User: What surface of the target does this binder cover?

Reply: The target is a tRNA-binding protein from Acetobacteraceae. The 92-residue minibinder lays one of its strands alongside an exposed target strand and reaches the neighbouring loops. Every structure and effect discussed here is predicted, and none comes from a binding experiment.

User: Here are the sequences.

Target: MEPDSGQPAFSTASDALDIRVGTVTQARLDAGVTQMWIDFGPQFGIRRTATKLSKRYKADQLIGSQVCAVVNPRPQVTSFNQVLALGMPDRSGEVVLIRPDQRVPDGGKLF

Starting binder: MRLYVYEGSGLIAEIVLEPNPEDPEYVDATVRERTDDGVYEYEIIFRREDLGLSNDLNPVLDDEPAEFTITIDGRRYRARRDGDRYVAERID

Predicted complex (target, then binder):
Amino acid sequence: MEPDSGQPAFSTASDALDIRVGTVTQARLDAGVTQMWIDFGPQFGIRRTATKLSKRYKADQLIGSQVCAVVNPRPQVTSFNQVLALGMPDRSGEVVLIRPDQRVPDGGKLF
Amino acid sequence: MRLYVYEGSGLIAEIVLEPNPEDPEYVDATVRERTDDGVYEYEIIFRREDLGLSNDLNPVLDDEPAEFTITIDGRRYRARRDGDRYVAERID
Repeated sequence: MEPDSGQPAFSTASDALDIRVGTVTQARLDAGVTQMWIDFGPQFGIRRTATKLSKRYKADQLIGSQVCAVVNPRPQVTSFNQVLALGMPDRSGEVVLIRPDQRVPDGGKLF
Repeated sequence: MRLYVYEGSGLIAEIVLEPNPEDPEYVDATVRERTDDGVYEYEIIFRREDLGLSNDLNPVLDDEPAEFTITIDGRRYRARRDGDRYVAERID
């Protein structure tokens, strides 16, 4: 009898969505857009993204903080966005980042 | 340095590795994947030590070893020099 192989890691249309935690190592505000370089640990490296975040996020406050992002999306873009940071709009429509509740190892996968 | 990654006789990716101009401790990787629905290009910055190189990348493998192994995006490759290029295949 073969042991139960378990379920595939990805079994739906979300097979392309690999969501991981990373630490912001560099951040810049440029023309209302926040650029971030996010370290996903030694295995997945540093990847960059840009998004229009709530004005509460200052660059120096982002550095050292953890965020969740889709790594290796299949975007139609070959631009700055190598990952897609997860966020949701607040009541004013400004984007608020999704973060882990406690610090966790970089590269940890959302399940 | 440029790796041409094959699966059998099919070219499936090209990977360019360059020392980061700001900090030689880091390496800029540009990956160009060939898939059945298009060619996709993306960039990753690695700390040089995290690439698991069997050889020193200094300066960008200008020593031109005949063969080396490397880890990129969680995948291991063996690269061999073939004329004036490096040909690689996945080994994990």

Call the best design so far the reference. The first candidate has F46L and G74N. Binder Phe46 rests on target Phe44 and Gly45, while binder Gly74 grazes target Gln43. Does it hold on more tightly?

Reply: Seemingly not; its predicted grip loosens greatly, and no reliable bound arrangement emerges. Leucine may cover this patch less well than a flat ring, or the loop may need glycine's flexibility.

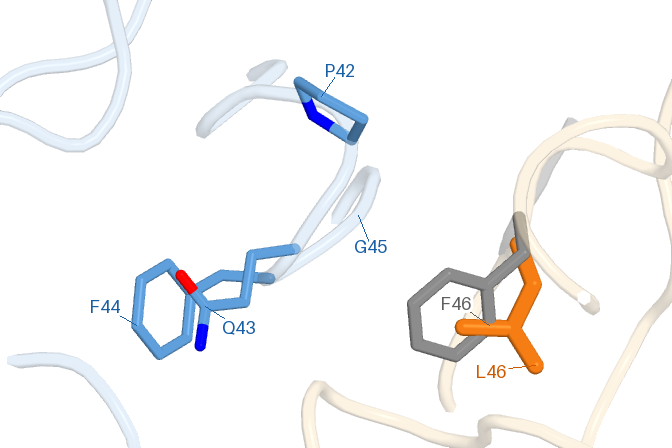
F46L is overlaid on the reference pose, with the old side chain gray, the new one orange and target Pro42 through Gly45 blue. Only one of the repeated predictions is pictured each time, with dashes for its possible hydrogen bonds; the text goes by what most predictions agree on, which may be fewer bonds.

User: Binder Thr35 brushes target Arg74, and binder Asp73 forms a salt bridge with target Arg47 and a hydrogen bond with target Asn72. Does a candidate with T35W and D73P lose affinity?

Reply: Yes, much of the predicted affinity is lost, and its placement becomes uncertain. Proline removes the charge and constrains the loop, though tryptophan's bulk could also be responsible.

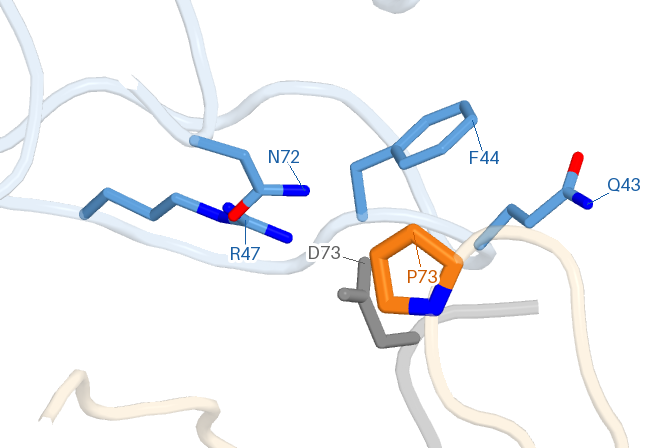
D73P is overlaid on the reference pose near target Arg47 and Asn72.

User: Binder Glu33 has no steady target contact. Binder Glu43 makes a salt bridge to target Arg48 and a backbone hydrogen bond to target Gln82. Weaker or stronger with E33D and E43A?

Reply: Far weaker in the prediction, with no dependable docking. Losing the salt bridge is the likelier cause, although the changes come together.

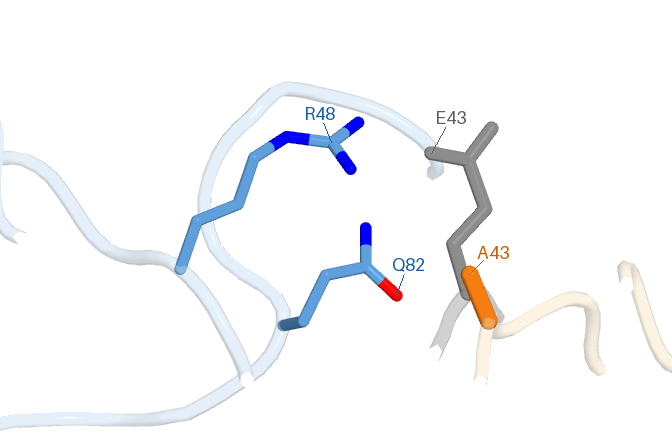
E43A is overlaid on the reference pose beside target Arg48 and Gln82.

User: What does E43R alone, replacing that same bridging glutamate, do to affinity?

Reply: It lowers predicted affinity sharply and leaves the complex unresolved. Here position 43 is isolated. A positive charge facing target Arg48 probably turns attraction into repulsion, though simply losing glutamate may be enough.

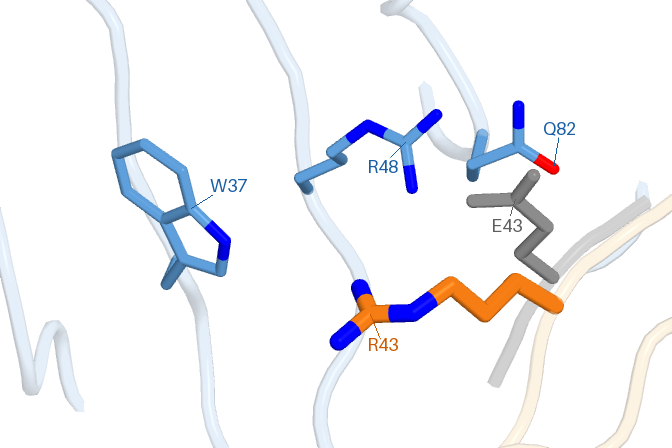
E43R is overlaid on the reference pose near target Trp37, Arg48 and Gln82.

User: Binder Ile44 lies against target Gly45 and Arg47. Does the I44V candidate hold on more tightly?

Reply: Seemingly yes; predicted binding improves, and this becomes the reference. Valine keeps both contacts, while binder Phe46 leaves target Phe44 and binder Asp73 loses its salt bridge. A shorter side chain that still suits a strand may fit more comfortably, but the contacts alone don't explain the gain.

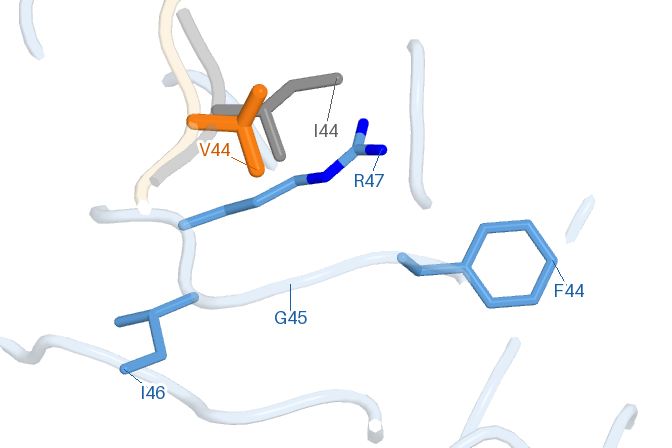
I44V is shown with target Phe44 through Arg47.

User: Binder Tyr26 leans on target Ile46, and binder Asp73 now hydrogen-bonds to target Gln43. Do Y26L and D73N cost affinity?

Reply: No, the candidate gains predicted affinity, and both changes carry forward. The binder shifts: its Leu26 only skims target Ile46, its Asn73 touches target Ala9 and hydrogen-bonds to that residue's backbone, and its Glu43 settles against target Gln82. The neutral amide may suit this new seating, but neither change is isolated.

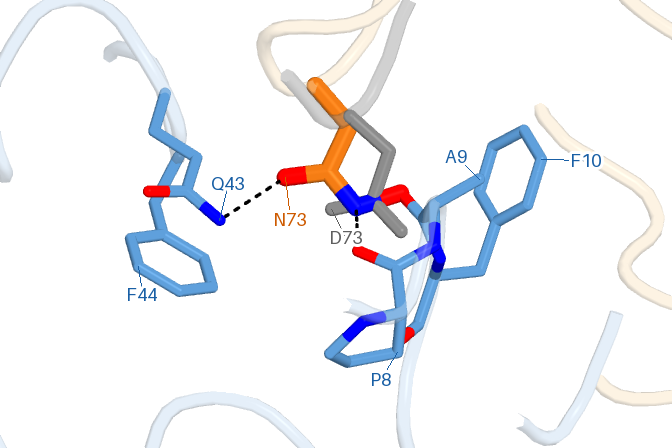
D73N is shown with target Pro8, Ala9, Phe10 and Gln43.

User: Binder Val31, Tyr42 and Phe46 contact target Phe10, Arg47 and Gly45, respectively. Weaker or stronger with V31T, Y42F and F46L?

Reply: Much weaker, as modelled, with no trustworthy placement. Threonine adds polarity at a hydrophobic contact, phenylalanine drops a hydroxyl, and leucine removes a ring. Any of these could matter.

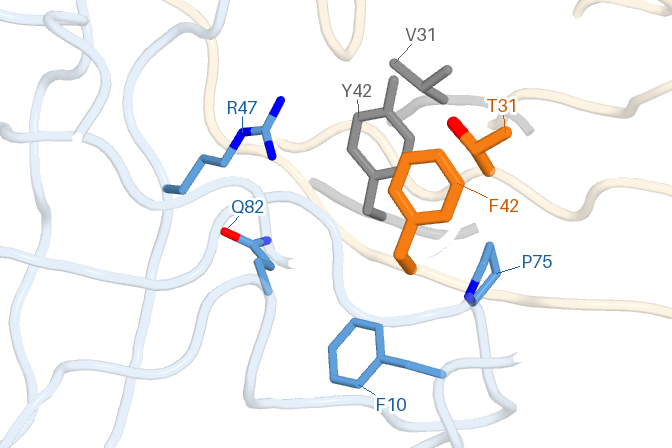
Y42F and V31T are shown with target Phe10, Arg47, Pro75 and Gln82.

User: Binder Glu7 just reaches target Ala9, and binder Asp50 sits against target Pro42. What do E7A and D50Q do to affinity?

Reply: They lower computed affinity greatly, and the binding position is unclear. Both remove a negative charge, but such modest contacts don't explain so large a loss.

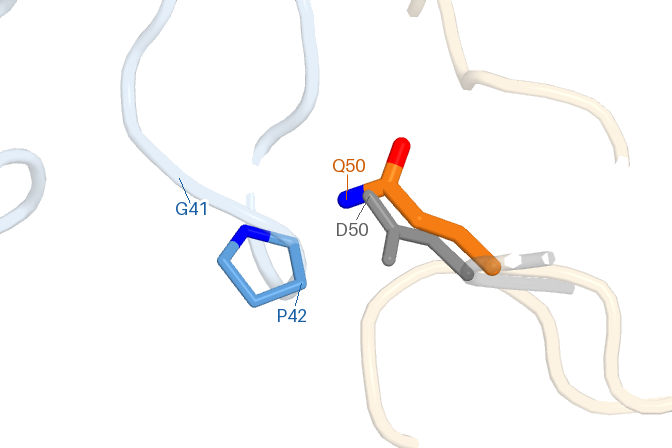
D50Q is overlaid on the reference pose beside target Gly41 and Pro42.

User: Binder Ile45 rests on target Ile46, and their backbones hydrogen-bond. Binder Asn73 holds target Ala9, while binder Arg75 bonds to the backbone of target Gln7 and covers target Pro8 and Ala9. Do I45Q, N73K and R75F tighten the hold?

Reply: Seemingly not; the predicted hold is far looser, with no settled complex. The changes may disturb both the hydrophobic contact between the paired strands and the hydrogen bonds near the target's N-terminus.

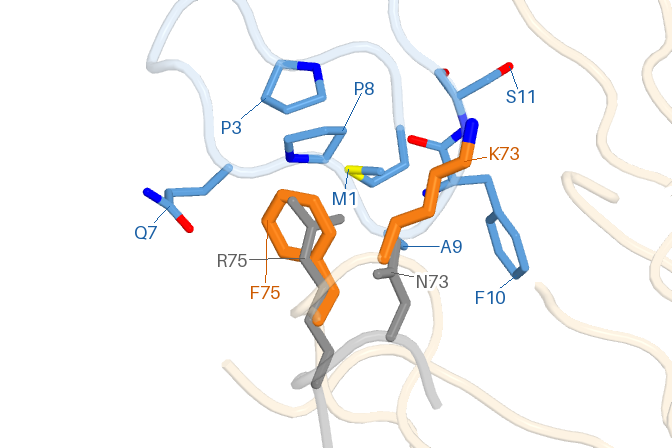
R75F and N73K are overlaid on the reference pose near target Gln7, Pro8 and Ala9.

User: Binder Glu43, Ile45 and Asp50 meet target Gln82, Ile46 and Pro42, respectively. Does the candidate with E43Q, I45V and D50L lose affinity?

Reply: Yes, a large loss is predicted, and it cannot be placed reliably. Neutralizing binder Glu43 is a plausible cause given the earlier results there, but the other changes may contribute.

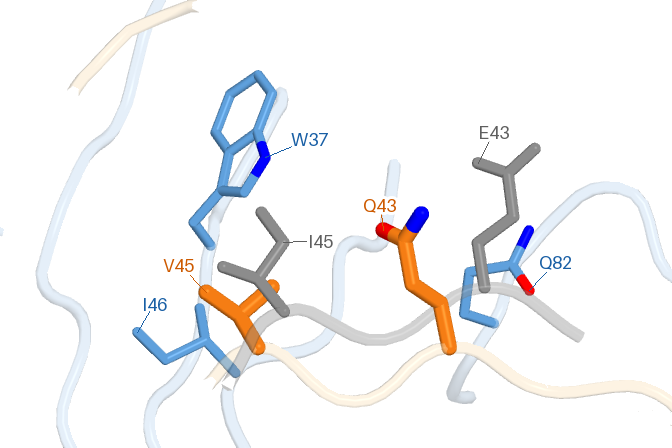
I45V and E43Q are overlaid on the reference pose near target Trp37, Ile46 and Gln82.

User: Binder Asp50 touches target Pro42, while binder Thr71 and Arg76 have no lasting target contacts. Weaker or stronger with D50W, T71A and R76T?

Reply: Stronger, by prediction, making this the reference. The binder shifts, and its Trp50 spreads over target Asp39, Gly41, Pro42, Gly45 and Ile46. Binder Ala71 rests on target Gln43, which binder Thr76 grazes. Binder Asn73 gains a hydrogen bond to target Arg47 and a backbone pairing with target Gln43, and binder Tyr42 moves from target Arg47 to target Pro73. A broad ring plausibly suits a surface where glycines leave the backbone exposed, though the credit belongs to the three changes together.

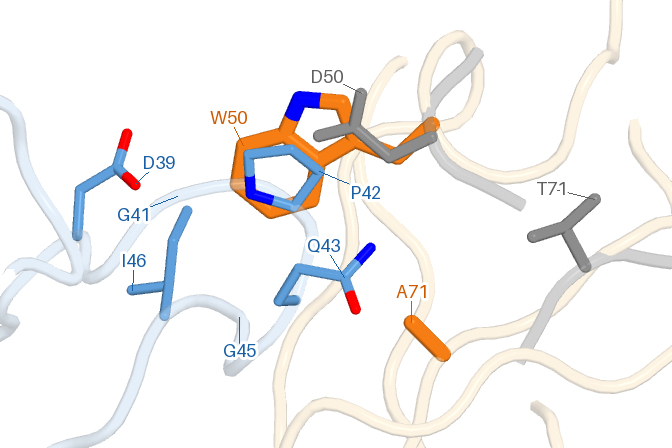
D50W and T71A are shown with target Asp39, Gly41, Pro42, Gln43, Gly45 and Ile46.

User: Binder Trp50 covers that patch, binder Glu43 engages target Arg48 and Gln82, and binder Val44 touches target Gly45. What do E43D, V44I and W50F do to affinity?

Reply: They lower expected affinity steeply, leaving no convincing complex. Aspartate may fall short of target Arg48, phenylalanine offers less surface, and isoleucine reverses an earlier favorable change.

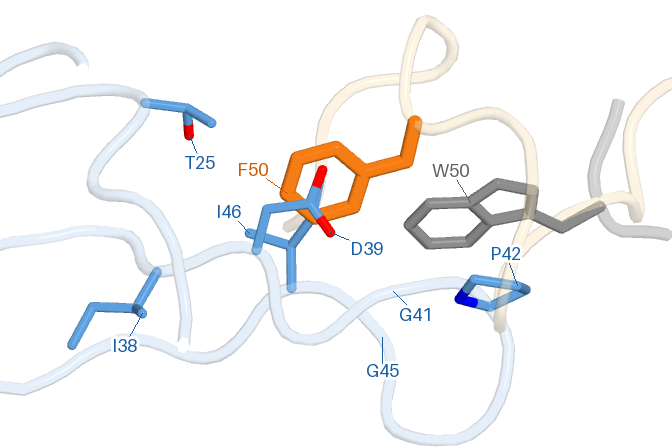
W50F is overlaid on the reference pose near target Asp39, Pro42 and Ile46.

User: Binder Ala29 and Arg32 make no steady contact with the target. Does a candidate with A29G and R32Y hold on more tightly?

Reply: Seemingly not; its predicted grip stays similar, and the reference stands. Neither new residue engages the target, which probably explains the tolerance, although binder Phe46 loses contact with target Gly45.

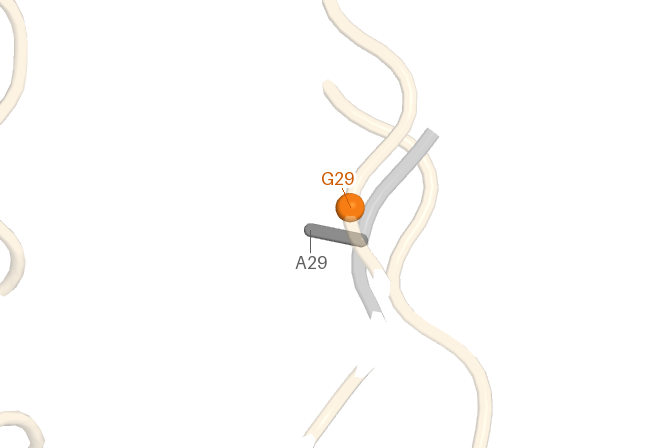
A29G is shown with no target residue close enough to draw.

User: Binder Tyr42 rests on target Pro73. Binder Arg47 forms a salt bridge with target Asp39 and lies against target Ile46. Do Y42F and R47H cost affinity?

Reply: Yes, predicted affinity falls heavily, and the docking is uncertain. Histidine is shorter and mostly neutral, so it probably cannot keep the bridge. The missing hydroxyl is also suspect, since Y42F appears in an earlier large loss.

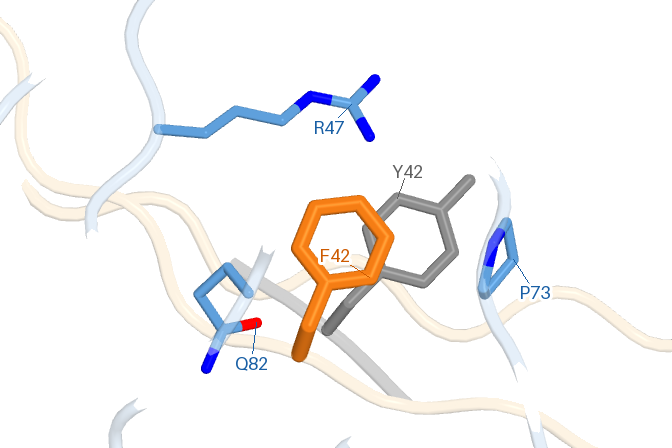
Y42F is overlaid on the reference pose near target Arg47, Pro73 and Gln82.

User: Binder Pro21 has no stable target contact, binder Ile45 pairs with target Ile46, and binder Trp50 covers the patch around target Pro42. Weaker or stronger with P21D, I45R and W50D?

Reply: Far weaker, as computed, with no credible bound position. Replacing two hydrophobic interface residues with charged ones probably sacrifices packing, although earlier references accommodate aspartate at position 50.

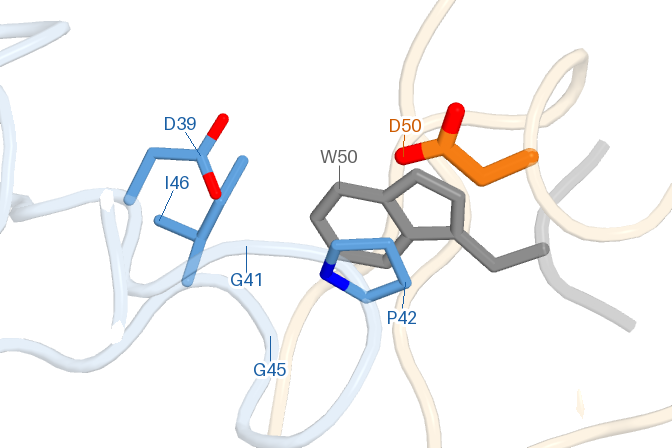
W50D is shown with target Asp39, Gly41, Pro42, Gly45 and Ile46.

User: Binder Ile45 and Arg47 both touch target Ile46, the arginine also bridges to target Asp39, and binder Thr76 skims target Gln43. What do I45V, R47F and T76N do to affinity?

Reply: They lower modelled affinity greatly, and no clear arrangement survives. Phenylalanine cannot form the salt bridge, and valine may cover target Ile46 less well, but the effects cannot be separated.

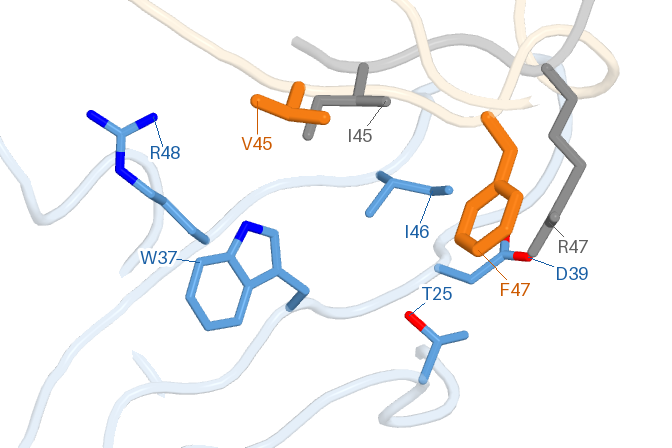
R47F and I45V are overlaid on the reference pose near target Trp37, Asp39 and Ile46.

User: Binder Tyr40 lies on target Arg74 and Pro75, and binder Phe46 on target Gly45. Do Y40R and F46Y tighten the hold?

Reply: Seemingly not; the predicted hold is about the same, so neither is kept. Binder Arg40 hydrogen-bonds to the backbone of target Pro73, binder Tyr42 loses its contact with that proline, and binder Tyr46 brushes target Pro42. The new bond may offset the lost packing.

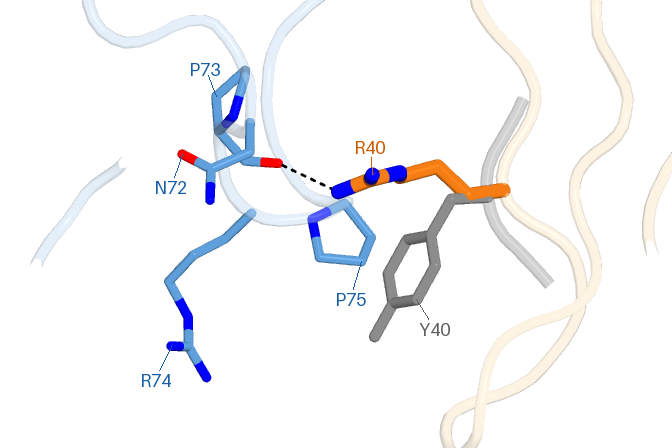
Y40R is shown with target Asn72 through Pro75.

User: Binder Leu26 and Ile72 lightly touch target Ile46 and Gln43, respectively, and binder Phe68 has no steady target contact. Does a candidate with L26Y, F68I and I72V lose affinity?

Reply: No, predicted affinity is preserved, and the reference stays. Binder Tyr26 rests on target Ile46, but binder Ile45 and Arg47 stop packing there, so one contact may simply replace others. Binder Tyr40 also leaves target Pro75, and binder Ile68 and Val72 make no steady target contact.

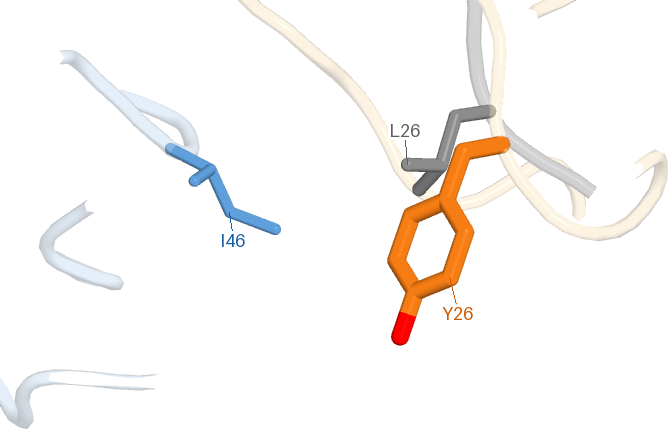
L26Y is shown beside target Ile46.

User: Which design is best overall?

Reply: The one carrying Y26L, I44V, D50W, T71A, D73N and R76T. It is predicted to bind far better than the start, with a confidently modelled interface.

Final binder: MRLYVYEGSGLIAEIVLEPNPEDPELVDATVRERTDDGVYEYEVIFRREWLGLSNDLNPVLDDEPAEFTIAINGRTYRARRDGDRYVAERID

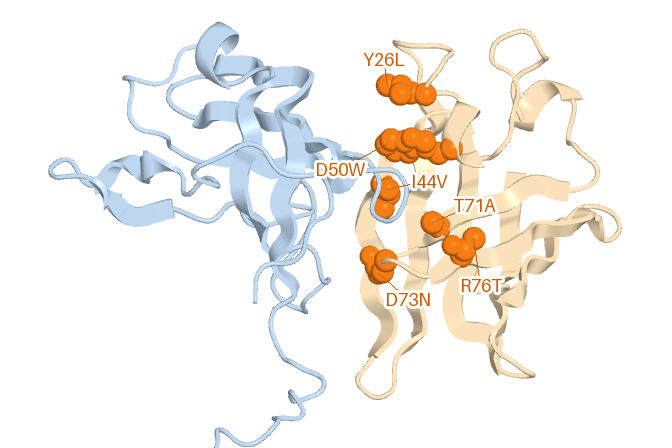
The final complex shows the target in pale blue, the binder in pale orange and the changed side chains as orange spheres.

User: What does this target want from a binder?

Reply: The predictions favor a binder strand that pairs with target Ile46 and has complementary charges on either side: binder Glu43 for target Arg48, and binder Arg47 for target Asp39. Between them, they favor the compact Val44 and hydrophobic Ile45. In the binder's loops, they favor a broad Trp50 over the glycine-rich patch, and Asn73 and Gly74 pairing with the backbone of target Gln43. Binder Tyr42 and an aromatic ring at 46 add packing, and binder Glu22 bridges to target Arg28. Binder positions 26, 29, 32 and 40 appear more forgiving.

Only positions 43 and 44 have single changes behind them, so the other preferences are inferred from combinations. With that caution, the predictions favor leaving the binder's charges at 43 and 47 intact, and avoiding a smaller or polar residue at 45, phenylalanine at 42, leucine at 46 and a smaller side chain in place of Trp50.